Biochemist: The site has an arginine on a strand, close to a helix carrying glutamates, a lysine and a leucine. Its protein is the methylated-DNA--protein-cysteine methyltransferase from Debaryomycetaceae, and the binder is a nanobody, numbered sequentially rather than by an antibody scheme.

Target: MKNLFYSFVSGSEYLVLVALDTEGCVYYASAGELNSQASMVELMEKDFLKAPEFRVNSLNSASSSLVNKKSEVKIKDTLEKFKSLIDFENKDEKIPYKVVFGTPLQRKVWDYLVNELPVGSISTYQKIAQHLGMPNSSRAIGNCVGANRIAVVIPCHRVIGSSGKITGYRYGTNIKKTILQNELGSKYGSTITN

Starting nanobody: QVQLVESGGGLVQAGGSLRLSCAASGSVSSIRATGWYRQAPGKERELVAAITSSGSATYYADSVKGRFTISRDNAKNTVYLQMNSLKPEDTAVYYCAARLRFSDHDYWGQGTQVTVSS

In silico complex, binder last:
């Protein structure tokens, strides 16, 4: 049994629900429109239904026996880094995380995204399929990308269709557009066609 | 504190149906999710199905999808597992477990035996 604690990190344009351990390591993150906190908690609870080895509770409701002062500092440090990321103030923040969901293929795809798609870059489902030696499997790659449970940190938002179109995002294409507009800046209009 | 009592187990022929019940008492308003688990002899306990306390979301293991249905009756504080098209490999002790909002451990029933004969 491992205890995780969730908190909201509000950005200027969207918010993130983050679940982390007492070392400040992120196990789950989702994105949502401002004022969607209740539906974001419901989605997290649904995602953890299959993972009973984790106990996920609100950080605000955690007792001092579960979250001591040292842990509070580590957790706050991670949440502040996440806020800097989603406010687009420090695009190179390193967020400690651990992948606990996903098939071996999904984890391979997510490892590729983290290692090969820094801020300001994009890729396509087809290019990722080709890189992984699966050139005829772009749809399977798309399914893997869409299965990401650590939003923003694992940059599934940086994967688009080969035509330059945003075709989907687990948390809604409006949030994906917002993130990409800020990451690409003046290059957004020449990169994204829809 | 929460207490859970399973019922509805028994012996059934392959292809048959059983409905398990998990009645909860005590601090039931604190329950955020309820799961059904099973353990066959010599195997590890596995999660079979789960439901949120609101009923808004469910989970099923691949081995039971399409055959088992989890549901709840909030007026009775009871969670059900409808098991259809039973197979001999479904033979196990079935446990319900409650995941409480403010507890760092699960609360377990004593289990109910399900035996599916060929």
């Amino acid at each position: 049994m491992k205890n995780l604690f969730y908190s909201f990190v509000s950005g200027s344009e969207y918010l993130v629900l983050v679940a982390l351990d007492t070392e400040g390591c992120v196990y789950y993150a989702s994105a949502g429109e401002l004022n969607s906190q209740a539906s974001m908690v419901e989605l997290m609870e649904k995602d953890f239904l299959k993972a009973p080895e984790f106990r996920v509770n609100s950080l605000n409701s955690a007792s001092s026996s579960l979250v001591n002062k040292k842990s509070e500092v580590k957790i706050k440090d991670t949440l502040e880094k996440f806020k800097s990321l989603i406010d687009f103030e420090n695009k190179d923040e390193k967020i400690p995380y651990k992948v606990v969901f996903g098939t071996p293929l999904q984890r391979k795809v997510w490892d590729y995204l983290v290692n090969e798609l820094p801020v300001g870059s994009i890729s396509t489902y087809q290019k990722i399929a080709q890189h992984l030696g699966m050139p005829n499997s772009s749809r399977a790659i798309g399914n893997c990308v869409g299965a990401n449970r650590i939003a923003v940190v694992i940059p599934c938002h940086r994967v688009i269709g080969s035509s330059g179109k945003i075709t989907g995002y687990r948390y809604g294409t409006n949030i994906k557009k917002t993130i990409l507009q800020n990451e690409l800046g003046s290059k957004y209009g020449s990169t994204i066609t829809n | 504190q929460v207490q859970l009592v399973e019922s509805g187990g028994g012996l059934v022929q392959a292809g048959g149906s059983l409905r398990l019940s998990c009645a909860a008492s005590g601090s039931v308003s604190s329950i955020r999710a309820t799961g059904w688990y099973r353990q066959a002899p010599g195997k590890e306990r596995e999660l079979v199905a789960a439901i949120t306390s609101s009923g808004s979301a469910t989970y099923y293991a691949d081995s039971v999808k399409g055959r088992f249905t989890i549901s709840r009756d909030n007026a009775k504080n009871t969670v059900y597992l409808q098991m259809n098209s039973l197979k001999p490999e479904d033979t196990a002790v079935y446990y319900c477990a409650a995941r409480l909002r403010f507890s760092d451990h699960d609360y377990w029933g004593q289990g109910t035996q399900v035996t599916v004969s060929s």

Structural biologist: That arginine is the target's Arg55. All the structures and binding effects we discuss are computed, not measured.

Biochemist: The first round changes the binder's arginine 99 to tyrosine, in CDR3. What happens?

Structural biologist: It is predicted to be severely damaging. Arg99 hydrogen-bonds to the backbone of target Phe48 and Leu49 and rests against Pro52. With tyrosine, the nanobody has no reliable placement. A rigid ring probably cannot reproduce arginine's flexible reach and multiple hydrogen-bond donors.

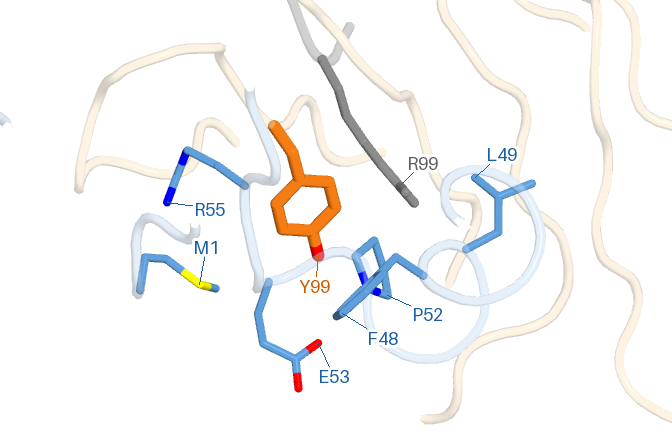
Arginine 99 to tyrosine, with the old side chain in gray, the new one in orange and target residues, including Phe48, Leu49 and Pro52, in blue. Here and below, any dashes link polar atoms that lie close in one sampled model; a bond that most other predictions lack is treated as absent in the text.

Biochemist: And arginine 99 to proline?

Structural biologist: Predicted affinity falls steeply, again without a trustworthy pose. Proline has no donor to offer the target backbone, and it may also constrain the loop.

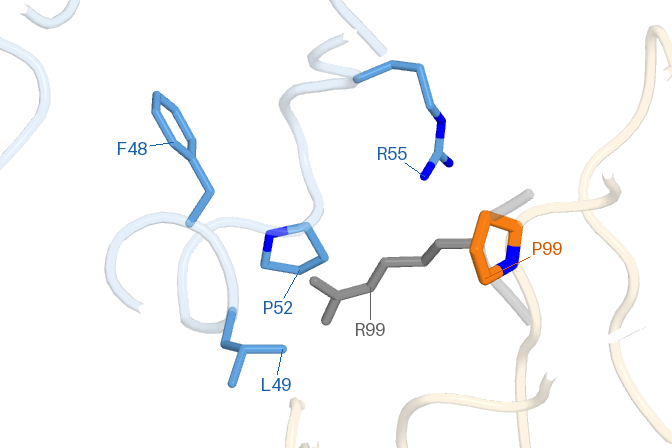
Arginine 99 to proline, laid onto the earlier design's pose, near target Phe48, Leu49, Pro52 and Arg55.

Biochemist: What about alanine 33 to glycine, in CDR1?

Structural biologist: It ranks far lower. Ala33 only grazes target Leu49, so its contacts don't explain why the glycine variant's pose becomes uncertain. Extra backbone flexibility is one possibility.

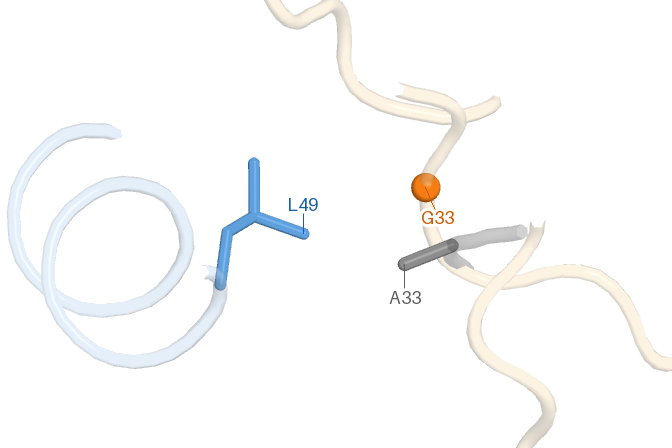
Alanine 33 to glycine, beside target Leu49.

Biochemist: Back in CDR3, how does aspartate 104 to tyrosine fare?

Structural biologist: It underperforms badly in silico. Asp104 just brushes target Met1, and the variant has no dependable binding mode. So slight a contact says little about the cause, though a bulky ring may be hard to accommodate here.

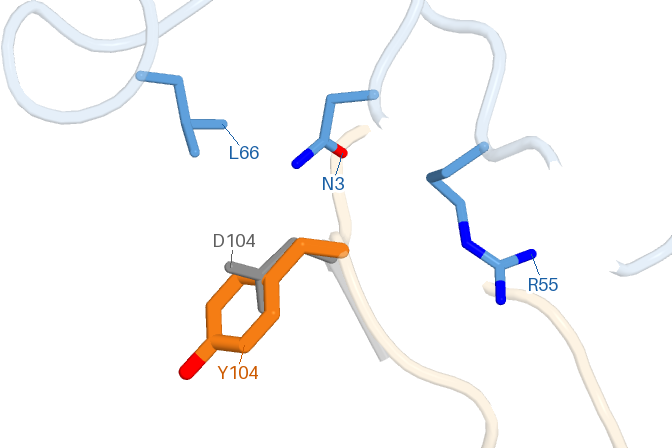
Aspartate 104 to tyrosine, laid onto the earlier design's pose, near target Asn3, Arg55 and Leu66.

Biochemist: Next is aspartate 106 to asparagine, in the same loop.

Structural biologist: Predicted affinity falls sharply. Asp106 forms a salt bridge with target Arg55, whereas the asparagine variant cannot be placed with confidence. Asparagine keeps the shape but drops the charge, which suggests that charge matters here.

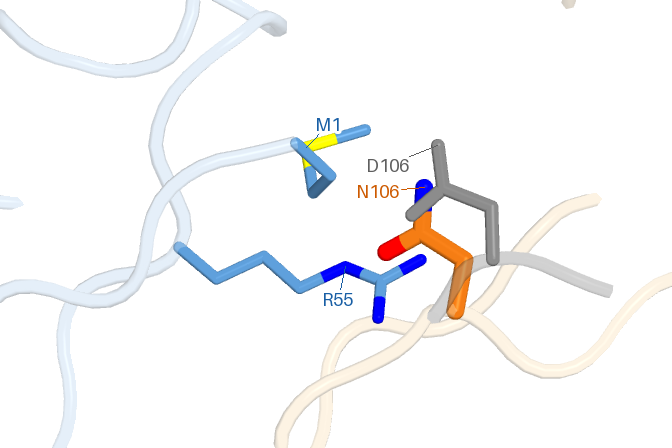
Aspartate 106 to asparagine, with target Met1 and Arg55.

Biochemist: And nearby, serine 103 to asparagine?

Structural biologist: That ranks much lower too. Ser103 makes only glancing contact with target Arg55, and the variant yields no convincing pose. The contacts leave the loss unexplained, and the starting design is still the baseline.

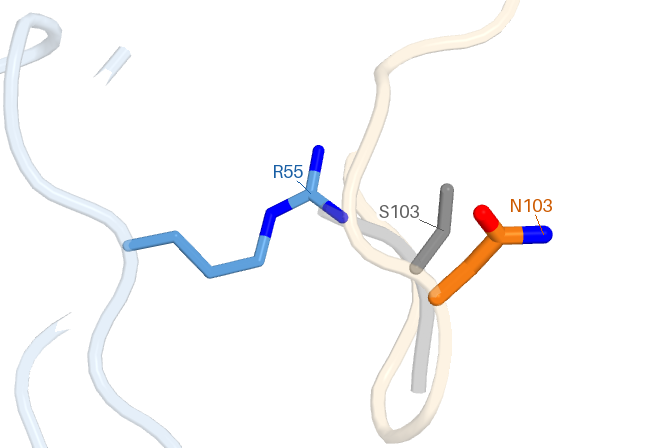
Serine 103 to asparagine, beside target Arg55.

Biochemist: In CDR2, what does threonine 52 to histidine do?

Structural biologist: It is predicted to be highly advantageous and becomes the baseline. Thr52 leans on target Leu49, while His52 lies against Glu42, Glu45 and Lys46 and hydrogen-bonds to Glu45. The ring appears to suit this charged helix, offering both a flat face for the side chains and a donor for a carboxylate.

Biochemist: Does the rest of the interface respond?

Structural biologist: Yes. The binder's Arg32 now meets target Glu45, and its Ser56 hydrogen-bonds to Lys46. Arg99 trades its bond to the Leu49 backbone for one to the Pro52 backbone, and framework Leu47 loses touch with target Lys50. The gain may partly reflect this resettling.

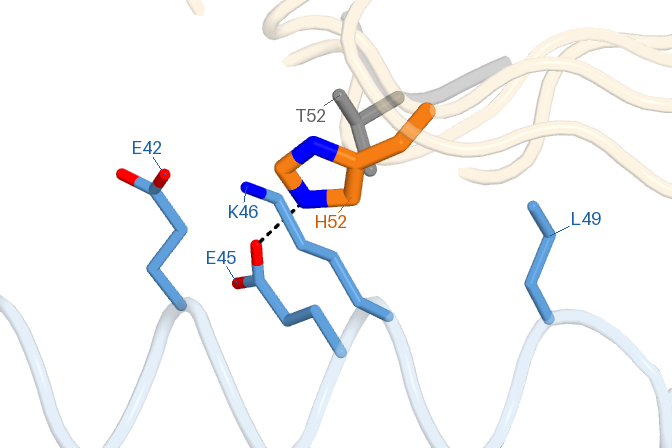
Threonine 52 to histidine, with target Glu42, Glu45, Lys46 and Leu49.

Biochemist: With His52 in place, what comes of tyrosine 59 to glutamine?

Structural biologist: The variant underperforms by a wide margin in silico. Tyr59, in CDR2, covers target Leu49 and Lys50, and with glutamine the pose is unreliable. An aromatic ring suits leucine and the hydrocarbon stem of lysine, and a slimmer polar chain probably cannot replace it.

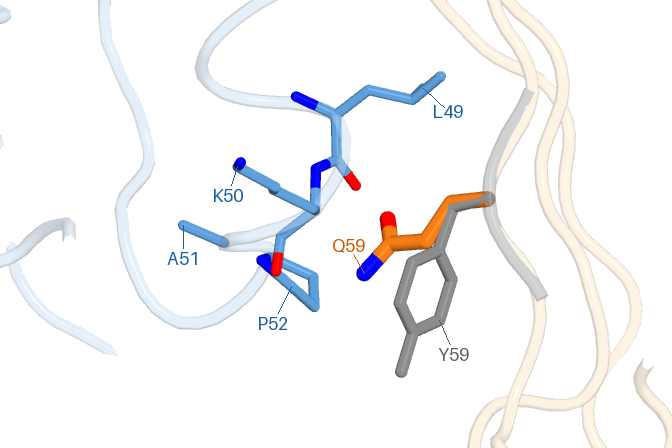
Tyrosine 59 to glutamine, laid onto the earlier design's pose, near target Leu49, Lys50, Ala51 and Pro52.

Biochemist: And its neighbor, threonine 58 to glycine?

Structural biologist: The mutation is predicted to be very damaging. Thr58 scarcely reaches target Leu49, yet no well-defined complex emerges without it. Direct contact doesn't account for that, but glycine might loosen the segment that presents Tyr59.

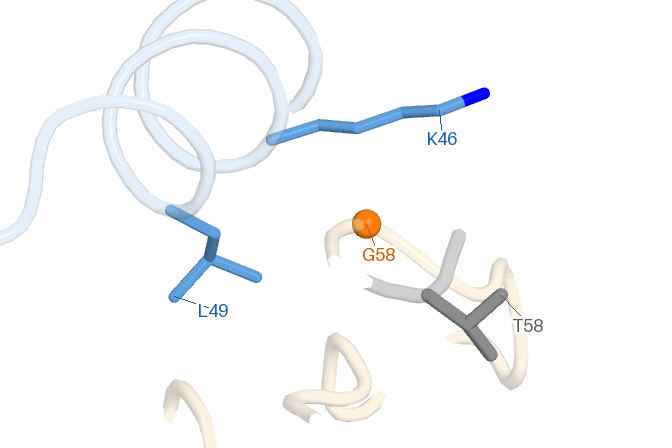
Threonine 58 to glycine, near target Lys46 and Leu49.

Biochemist: The next round takes arginine 32 to tyrosine, in CDR1.

Structural biologist: Predicted affinity rises clearly, and this mutation joins His52 in the baseline. Arg32 lies against target Glu45 and hydrogen-bonds to the Val56 backbone. Tyr32 keeps only the Glu45 contact. Elsewhere, the binder's Arg99 comes to rest on target Arg55, while its Ser103 loses a backbone hydrogen bond to Asn57. The ring may fit Glu45 more snugly, but with hydrogen bonds lost, the contacts don't fully explain the gain.

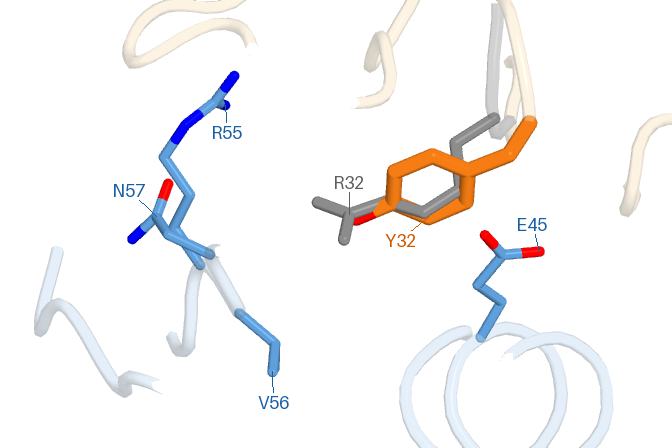
Arginine 32 to tyrosine, with target Glu45, Arg55, Val56 and Asn57.

Biochemist: How about alanine 57 to serine, in CDR2?

Structural biologist: It is predicted to be tolerated, ranking about level, so the baseline keeps alanine. Both residues sit against target Lys46. The added hydroxyl seems to bring neither a useful bond nor a clash.

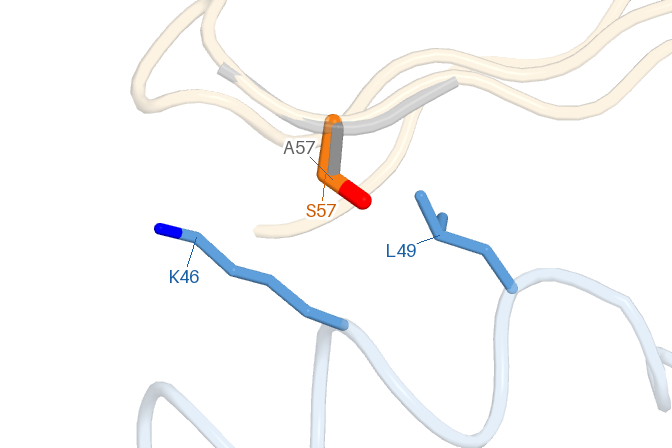
Alanine 57 to serine, near target Lys46 and Leu49.

Biochemist: What does arginine 99 to asparagine do on this baseline?

Structural biologist: It ranks lower. Here Arg99 hydrogen-bonds to the backbone of target Pro52 and Phe54 and lies along Arg55, despite their shared positive charge. Asn99 holds no lasting contact. Removing the possible repulsion apparently doesn't repay the lost bonds. Together with tyrosine and proline, this suggests the position needs a long, flexible donor.

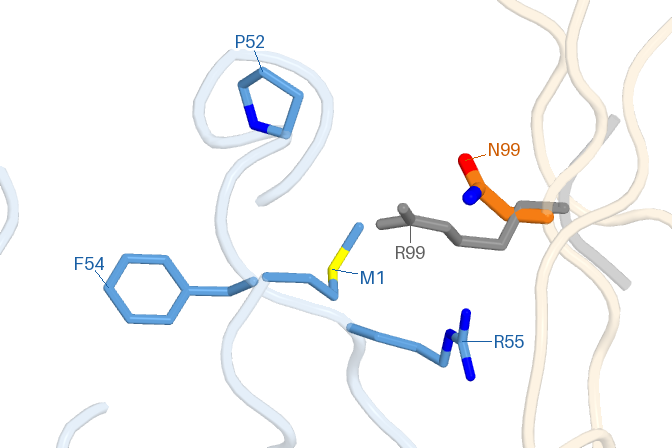
Arginine 99 to asparagine, with target Met1, Pro52, Phe54 and Arg55.

Biochemist: And aspartate 106 to threonine?

Structural biologist: Predicted affinity falls. The salt bridge to target Arg55 gives way to a faint touch. As with asparagine, a neutral polar group seems a poor substitute for the carboxylate.

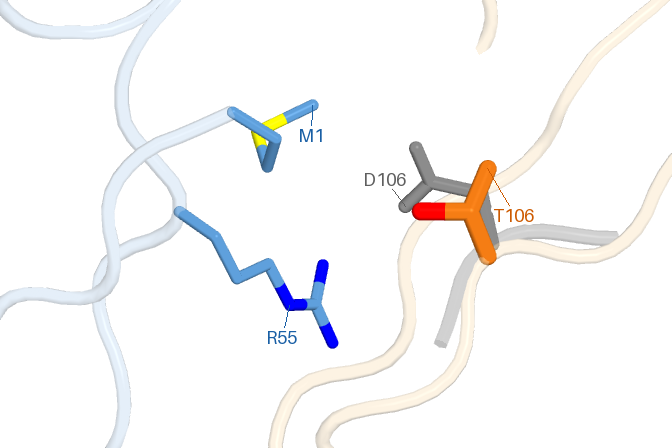
Aspartate 106 to threonine, with target Met1 and Arg55.

Biochemist: Also in CDR3, what is the effect of arginine 101 to asparagine?

Structural biologist: It underperforms heavily in silico. Arg101 forms a salt bridge with target Glu45, while Asn101 merely skims Glu45 and Ser58. The binder's Arg99 also loses its bonds to the Pro52 and Phe54 backbone. I infer that the salt bridge helps hold CDR3 where Arg99 can reach them.

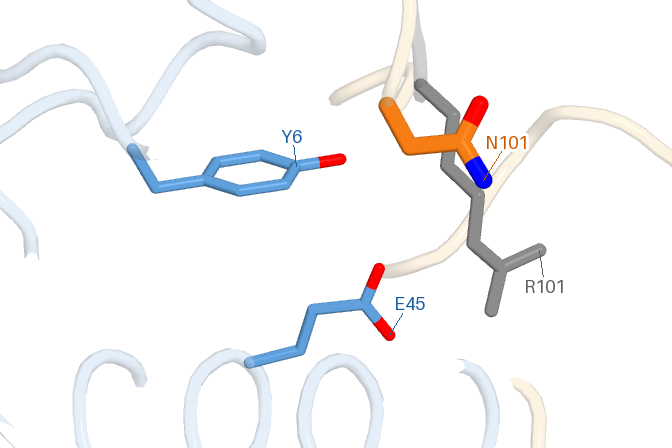
Arginine 101 to asparagine, with target Tyr6 and Glu45.

Biochemist: What about aspartate 106 to isoleucine?

Structural biologist: That is predicted to be damaging. Ile106 replaces the salt bridge with marginal contacts to target Met1 and Arg55. The binder's Arg101 gains some packing against Glu45, but Arg99 comes away from Arg55. Every replacement tried at 106 removes the negative charge and ranks lower, so that charge is the likeliest common factor.

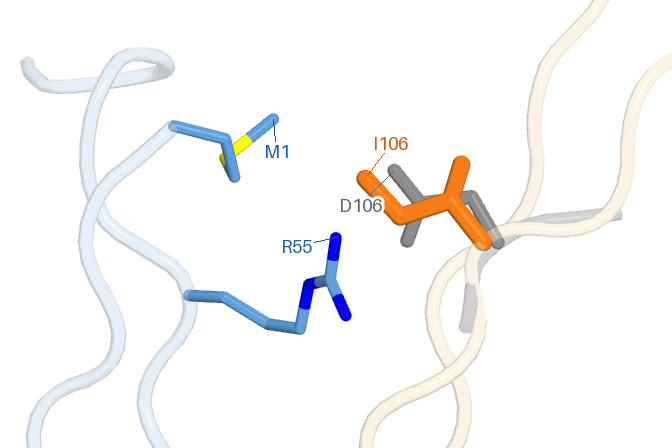
Aspartate 106 to isoleucine, with target Met1 and Arg55.

Biochemist: And aspartate 104 to serine?

Structural biologist: Predicted affinity is essentially unchanged, and the baseline retains aspartate. Both residues hydrogen-bond to target Arg55 through their own backbone, which would explain why the carboxylate is dispensable. Given the tyrosine result, albeit on the starting design, size may matter more than charge here.

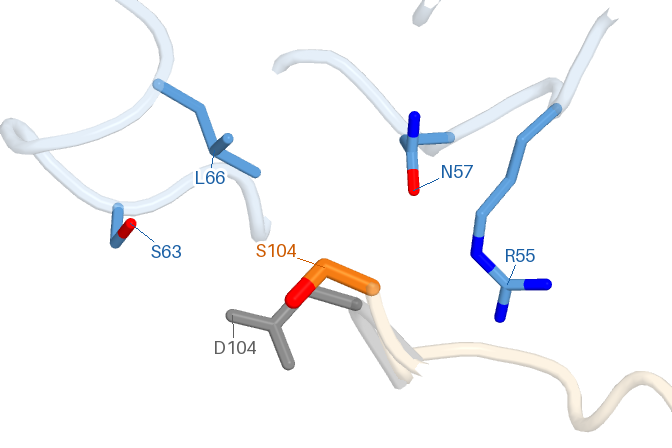
Aspartate 104 to serine, with target Arg55, Asn57, Ser63 and Leu66.

Biochemist: So which design is best overall?

Structural biologist: The one carrying threonine 52 to histidine and arginine 32 to tyrosine. It ranks far higher than the start, and its interface is predicted with confidence.

Final nanobody: QVQLVESGGGLVQAGGSLRLSCAASGSVSSIYATGWYRQAPGKERELVAAIHSSGSATYYADSVKGRFTISRDNAKNTVYLQMNSLKPEDTAVYYCAARLRFSDHDYWGQGTQVTVSS

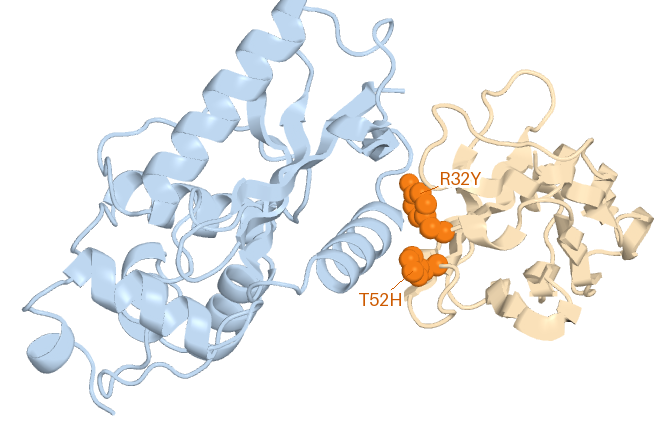
The whole final complex, with the target in pale blue, the binder in pale orange and the changed side chains, Tyr32 and His52, as orange spheres.

Biochemist: What does this target want from a binder?

Structural biologist: On the helix, the predictions favor surrounding target Glu45 with a hydrogen-bonding histidine at binder position 52, a tyrosine at 32 and a positively charged arginine at 101. They favor an aromatic ring at 59 over target Leu49 and Lys50, and accept alanine or serine at 57 beside Lys46. Along the strand, they favor arginine at 99 to reach the target backbone, a negative charge at 106 opposite Arg55, and a small residue at 104, whose backbone does the bonding.

They disfavor neutralizing either salt bridge, replacing Arg99 with something short or rigid, and putting glycine at 33 or 58, asparagine at 103 or tyrosine at 104. Several of those positions hardly contact the target, so a light contact is no guarantee that a residue is free to change.